Student: The target is a calcium/calmodulin-dependent protein kinase II association-domain-containing protein from Bacteroidota.

Target sequence: MKHLFICSTLLFVLPMACRQADTQTQTATTTFDEGKETAAILQVIEGETKCFFDGNYDCWAKHWVHQPYAMQAWNNDDGTYDAAIGWEKINAQGKEWIEKYYKNGKNVVHPVVKREKPQVKFYGENVAYLLWKQYNANSAKTHYIISQETRLMEKHDGAWQIANVSAFWNAKSRVSVDSLNAILP

Starting minibinder: DAEELRRRIRSFDDARAYAEEFFRAHGLDGPAGREARDDVLARIEARFHNPRYGNFFDPEDVLFLLEALV

Folding the sequences together gives this model.
Amino acid sequence: MKHLFICSTLLFVLPMACRQADTQTQTATTTFDEGKETAAILQVIEGETKCFFDGNYDCWAKHWVHQPYAMQAWNNDDGTYDAAIGWEKINAQGKEWIEKYYKNGKNVVHPVVKREKPQVKFYGENVAYLLWKQYNANSAKTHYIISQETRLMEKHDGAWQIANVSAFWNAKSRVSVDSLNAILP
Amino acid sequence: DAEELRRRIRSFDDARAYAEEFFRAHGLDGPAGREARDDVLARIEARFHNPRYGNFFDPEDVLFLLEALV
Repeated sequence: MKHLFICSTLLFVLPMACRQADTQTQTATTTFDEGKETAAILQVIEGETKCFFDGNYDCWAKHWVHQPYAMQAWNNDDGTYDAAIGWEKINAQGKEWIEKYYKNGKNVVHPVVKREKPQVKFYGENVAYLLWKQYNANSAKTHYIISQETRLMEKHDGAWQIANVSAFWNAKSRVSVDSLNAILP
Repeated sequence: DAEELRRRIRSFDDARAYAEEFFRAHGLDGPAGREARDDVLARIEARFHNPRYGNFFDPEDVLFLLEALV
């Protein structure tokens, strides 16, 4: 009479299974894979951008946290800034933009960007802060303009969503296509 | 040249004035061209208002957008 008892931690504790007649303490180990979570987060960030510039309002909106603390903000070339505070304002801004500029597929322009590898900080398993340098092509694709990007991400019901977007544009930057291709092939 | 465009075009009002000169120079300023002018001016305006996912304003793109009409 011997039951081989297996606990959920056996992904890593199986080496202990060959020992002596003892009471085994079952150890539960939860593995948080930051690499997999980072990949999932980046898919959400890219998907939100794609849906917005596709003019797909329903898809775009699902990538966001629908809370009064959600925010997106950026500086403008004229020294002003834009900030939408709260999902209600973010939603109104995005819907109006899609209707005004993308409503029949006309004038849709997908951004062409290159990103340096993001720095990612997890606060527990359900909040992540990201930052990276981004090279944003002009429409003519003759050069790139640099932005410093941040995101605050929240995981809800197993899915990552955006809580905060900030973009800090360097209006004076001008990176040639050849220079950037040498840096970020 | 890009430096000249940056000196000349610093606002949407500047870009609209440049576009109006372009329309006259290419025979696009009449009633038949109204939809095309309105469309390209809307695209130029979108670039000046830099939505989070739009390109940051670049005066060279004003000419790029206008040249698509000819």

Tutor: Every structure and binding outcome here is a prediction from modelling, not a measurement.

Student: What do H49D and L65Y do to the starting binder?

Tutor: The pair is computed to be favorable, and this design becomes the template. In helix 3, His49 rests on target Trp97; Asp49 hydrogen-bonds to Trp97 and Tyr101 and forms a salt bridge with Lys100. In helix 4, Leu65 has no steady partner, whereas Tyr65 reaches target Val109 and hydrogen-bonds to Ser139. Either mutation could explain the gain.

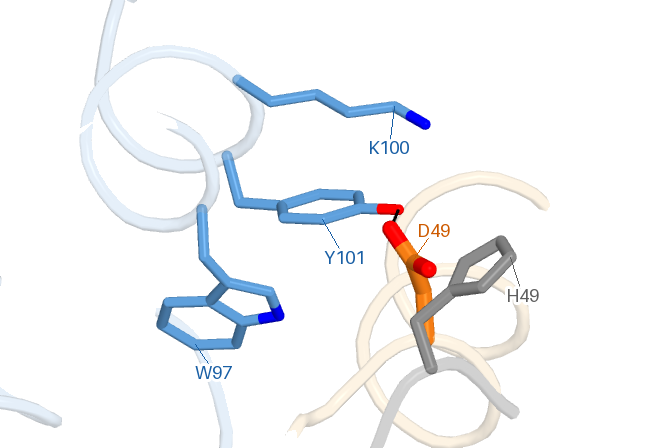
H49D beside target Trp97, Lys100 and Tyr101, with the old side chain gray, the new one orange and target residues blue. Only one of the repeated predictions is pictured each time, with dashes for its possible hydrogen bonds; some don't hold up in repeat predictions, and the text doesn't count them.

Student: What about R47D, in helix 3?

Tutor: The modelled interaction gets stronger, so Asp47 joins the template. Arg47 only grazes target Ser139, while Asp47 hydrogen-bonds to it. A short carboxylate may be better placed to accept that bond than a long, flexible arginine is to make one.

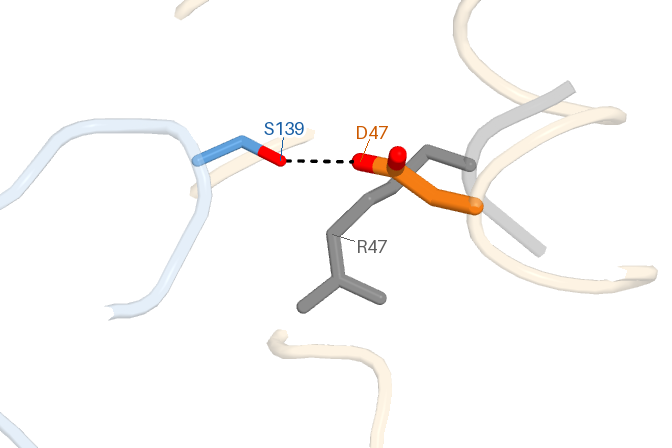
R47D beside target Ser139.

Student: And reversing a charge with D49K?

Tutor: Predicted binding is about the same, and the template stays. Lys49 gives up aspartate's bonds to target Trp97, Lys100 and Tyr101, and puts a positive charge near Lys100. New hydrogen bonds from binder Pro51 and Glu60 may compensate, but the salt bridge seems dispensable.

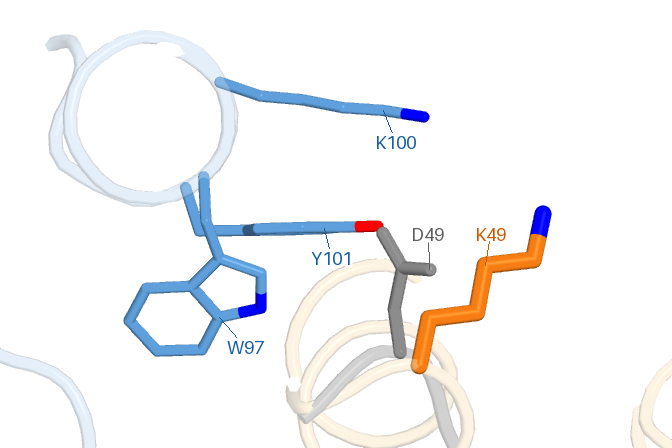
D49K near target Trp97, Lys100 and Tyr101.

Student: How does E45P with G54S fare?

Tutor: This design is expected to be a much weaker binder, with no reliable placement on the target. In the template, Glu45 pairs with target Lys100 and leans on Tyr101, while loop residue Gly54 brushes Trp74 and Asn76. Proline might disrupt helix 3, or serine might crowd the loop.

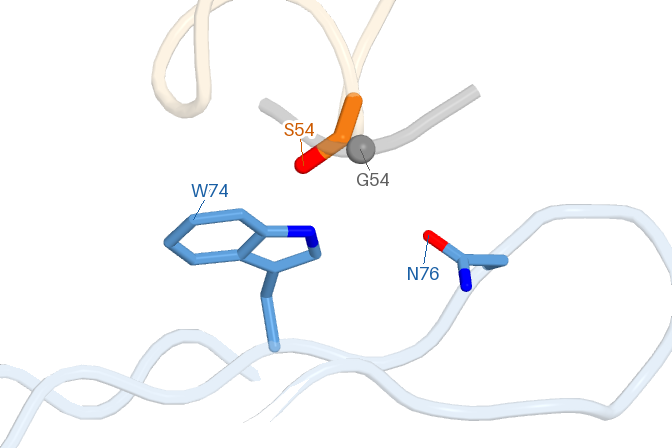
G54S laid onto the template's pose, near target Trp74 and Asn76.

Student: What happens with E35R and Y53R?

Tutor: The modelled interaction is essentially unchanged, so neither is kept. Helix 3 position 35 has no steady partner either way. In the loop, Tyr53 packs against target Phe53, Pro111 and Trp169, while Arg53 retains only Trp169. The contacts don't explain why that loss costs so little.

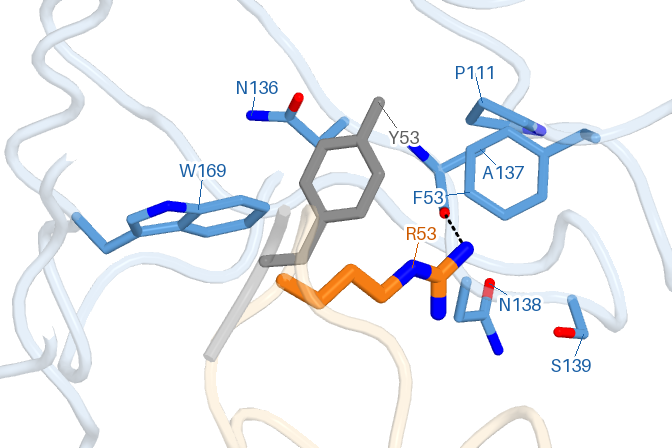
Y53R near target Phe53, Pro111 and Trp169.

Student: And R52F together with F64Y?

Tutor: The pair is computed to be neutral, leaving the template in place. The loop's Arg52 forms a salt bridge with target Glu48 but sits near the positive Arg151. Phenylalanine trades both for packing on target Thr49, Phe53, Pro111 and Val113, perhaps an even exchange. In helix 4, Tyr64 covers target Ser139 and Ala140 just as Phe64 does.

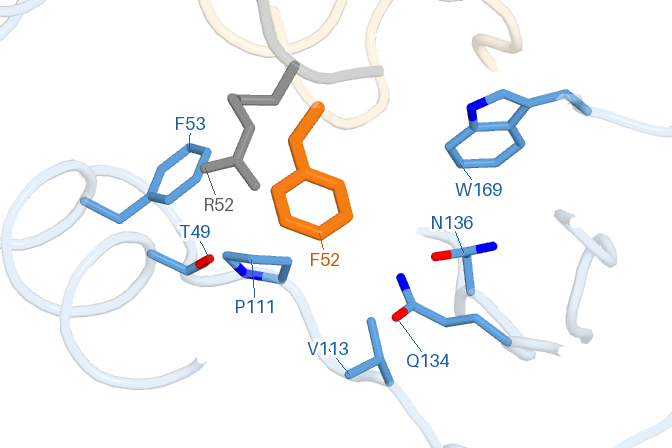
R52F among target Thr49, Phe53, Pro111 and Val113.

Student: What comes of E45D and F64L?

Tutor: They are computed to be highly unfavorable, and the binder finds no dependable pose. The shorter aspartate may not reach target Lys100 and Tyr101 as Glu45 does, and leucine lacks the flat ring that Phe64 lays on Ser139 and Ala140. Without a pose, both explanations are tentative.

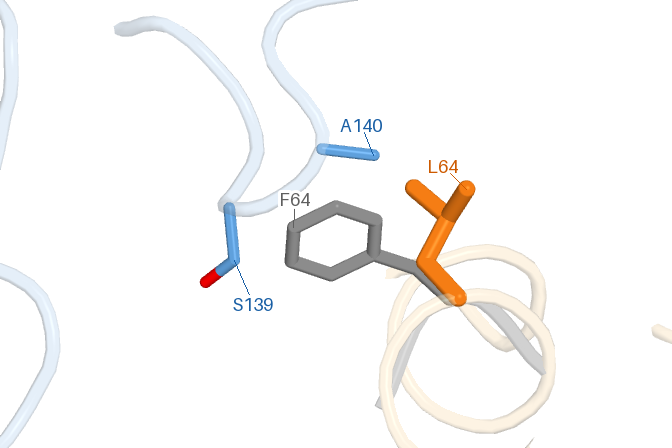
F64L laid onto the template's pose, beside target Ser139 and Ala140.

Student: How about E45Y with R52K?

Tutor: This design is expected to be a weaker binder. Tyr45 packs on target Lys100 and Tyr101 but cannot keep the salt bridge. Lys52 still pairs with target Glu48 and adds packing on target Phe52 and Phe53. Binder Tyr65 also loses its packing on Ser139, so the cause is hard to assign.

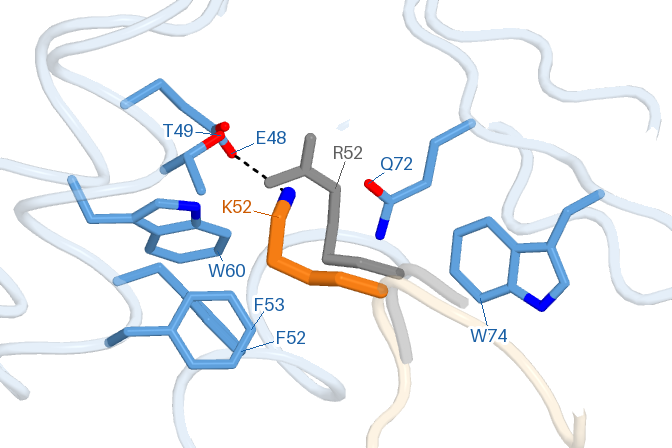
R52K near target Glu48, Phe52 and Phe53.

Student: What do D47K and F64V do?

Tutor: The modelled interaction gets far weaker. Lys47 loses aspartate's hydrogen bond to target Ser139, and the small Val64 touches only Ala140. Both mutations loosen the hold on the same target loop, which plausibly explains the drop.

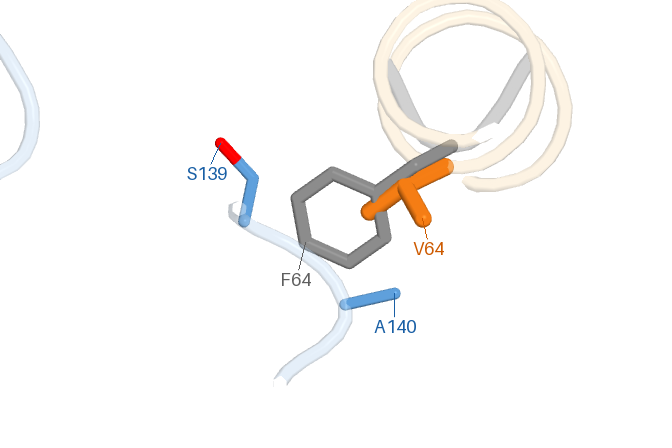
F64V beside target Ser139 and Ala140.

Student: And Y53R paired with E45F?

Tutor: No real change in binding is predicted, and the template stands. Phe45 keeps the packing on target Tyr101 without the Lys100 salt bridge, and Arg53 again holds only Trp169. Binder Asp58 and Glu60 gain hydrogen bonds to target Asn138 and Thr142, possibly offsetting those losses.

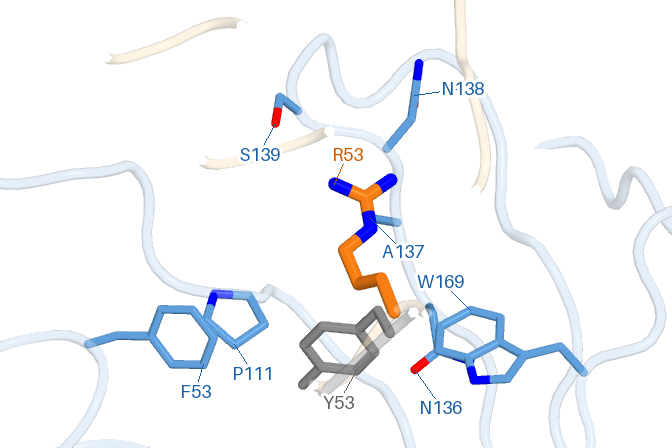
Y53R near target Phe53, Pro111 and Trp169.

Student: What is the effect of N55H and F64T?

Tutor: The combination is computed to be unfavorable. Loop residue Asn55 hardly meets the target, whereas His55 packs on Trp74, Asn76 and Trp169 and adds hydrogen bonds. But Thr64 touches only target Ala140, the pose shifts, and binder Glu45 and Tyr65 lose packing. Gains at one spot apparently need not repay losses elsewhere.

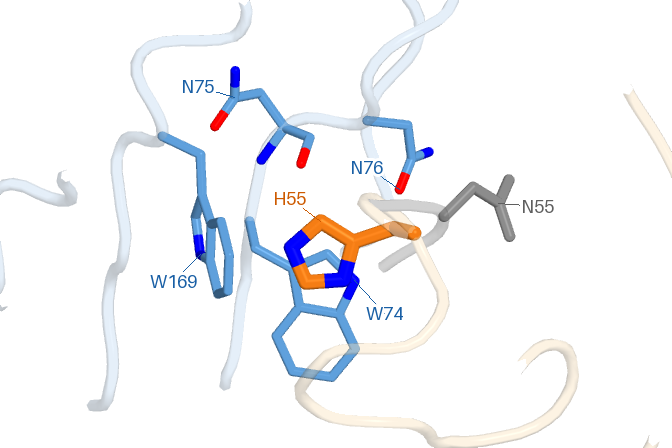
N55H among target Trp74, Asn75, Asn76 and Trp169.

Student: What about F56R and F57L, in the loop?

Tutor: This design is expected to be a stronger binder and becomes the template. Phe56 lies against target Asn75, Asn76, Asp77, Trp169 and Ala171. Arg56 keeps the Trp169 packing, hydrogen-bonds to Asn75's backbone and pairs with Asp77, a good match for this partly polar patch. Leu57 just brushes Asp77, where Phe57 has no steady contact. Neither mutation can be credited alone.

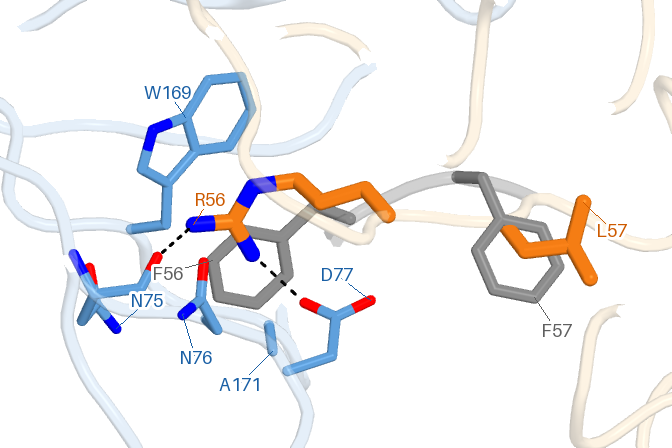
F56R and F57L near target Asn75, Asp77 and Trp169.

Student: Then what do R56L and L57F do?

Tutor: The modelled interaction weakens sharply. Leu56 packs on target Asn136 and Trp169 but cannot make arginine's polar bonds, and Phe57 again lacks a partner. Binder Asp58, Asp61 and Phe64 also lose contacts with target Asn138 and Ser139, so the damage seems to spread into helix 4.

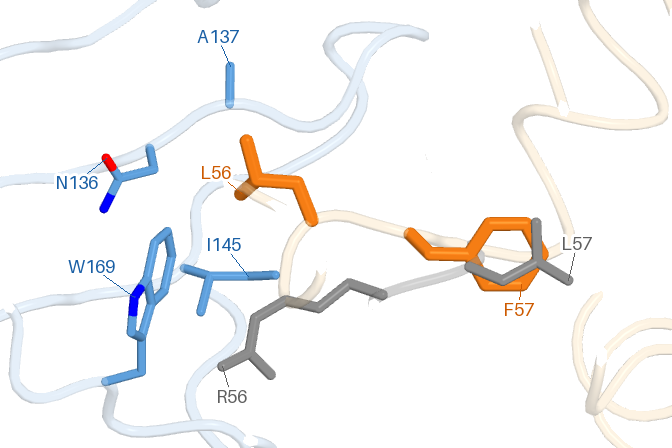
R56L and L57F with target Asn136, Ile145 and Trp169.

Student: How do A42M and E45Y fare in helix 3?

Tutor: Predicted binding holds level, so neither is carried forward. Met42 packs on target Tyr101, which alanine scarcely reaches, and Tyr45 exchanges the Lys100 salt bridge for contact with the same ring. Added packing may balance the lost charge pair.

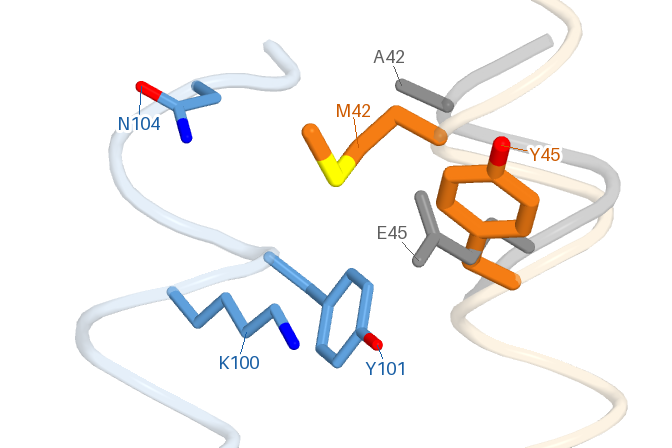
A42M and E45Y beside target Lys100 and Tyr101.

Student: And R56E on its own?

Tutor: That mutation is computed to be unfavorable. Glu56 loses arginine's contacts with target Asn75 and Trp169, and replaces the Asp77 salt bridge with two neighboring negative charges. Repulsion and lost packing probably both contribute.

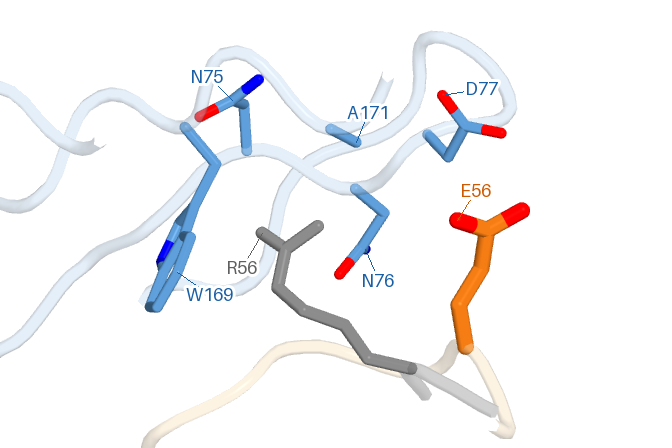
R56E near target Asn75, Asp77 and Trp169.

Student: What happens with R43L and R56F?

Tutor: The design is expected to bind about as well as the template, which is retained. In helix 3, Leu43 packs on target Val108, where Arg43 only skims Asn107 and Val109. Phe56 spreads over target Asn76, Asp77, Trp169 and Ala171. Broad packing may substitute for the salt bridge, though Leu43 could be masking a cost.

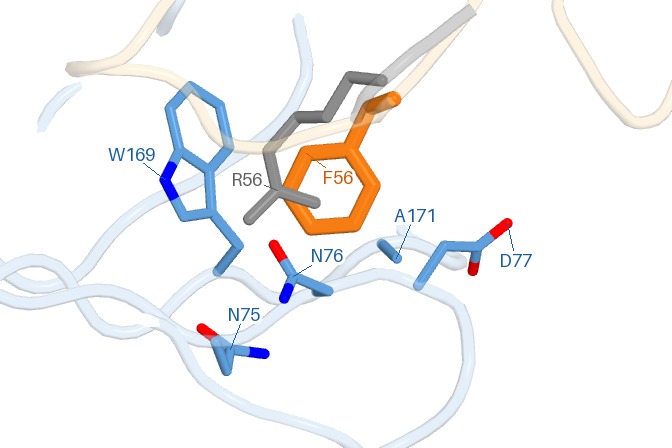
R56F near target Asn76, Asp77, Trp169 and Ala171.

Student: What about N50A and E60D?

Tutor: The modelled interaction gets stronger, and both enter the template. The loop's Ala50 packs on target Phe53 and Trp97, as asparagine does. In helix 4, Asp60 keeps glutamate's bonds to target Thr142 and Arg174. These contacts don't explain the gain. Smaller side chains may let the binder reseat: its Asp47, Pro51 and Arg52 gain contacts, while Asp49, Arg56 and Asp61 lose some.

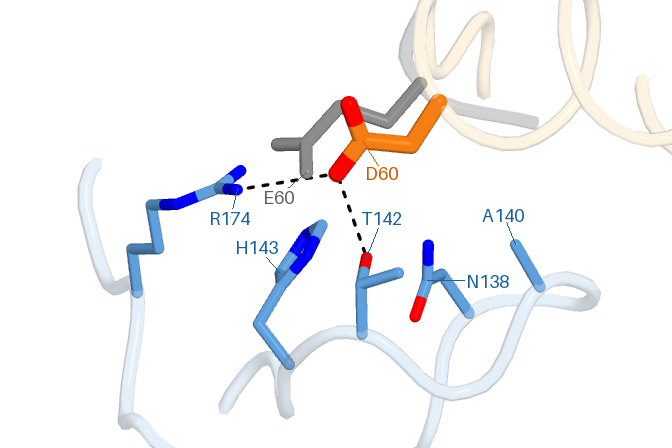
E60D near target Thr142, His143 and Arg174.

Student: Which design is best overall?

Tutor: The one carrying R47D, H49D, N50A, F56R, F57L, E60D and L65Y. It has a confidently modelled interface and is expected to be a much stronger binder than the start.

Its sequence: DAEELRRRIRSFDDARAYAEEFFRAHGLDGPAGREARDDVLARIEADFDAPRYGNRLDPDDVLFYLEALV

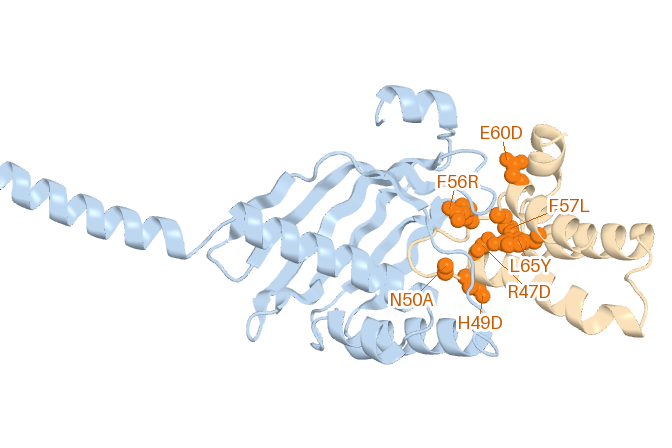
The final complex, with the target pale blue, the binder pale orange and side chains that differ from the start as orange spheres.

Student: So what does this target want from a binder?

Tutor: The predictions favor covering its aromatic surface while holding its Asn138 to Ala140 loop. Binder Ala46, Ala50, Pro51 and Tyr53 supply nonpolar packing around target Phe53, Trp97, Tyr101 and Trp169. The target loop is held by Asp47, Asp58, Asp61 and aromatic rings at binder positions 64 and 65, while Asp60 pairs with target Arg174.

At binder position 56, they favor arginine or phenylalanine, in designs with Leu57; in the best design Arg56 only packs on target Ile145, so its salt bridge seems optional. Binder positions 45, 49, 52 and 53 tolerate some quite different side chains.

They argue against glutamate at 56, near target Asp77. Leucine, valine or threonine at 64, proline or aspartate at 45, lysine at 47, serine at 54 and leucine at 56 also look risky, though each appears only alongside another mutation.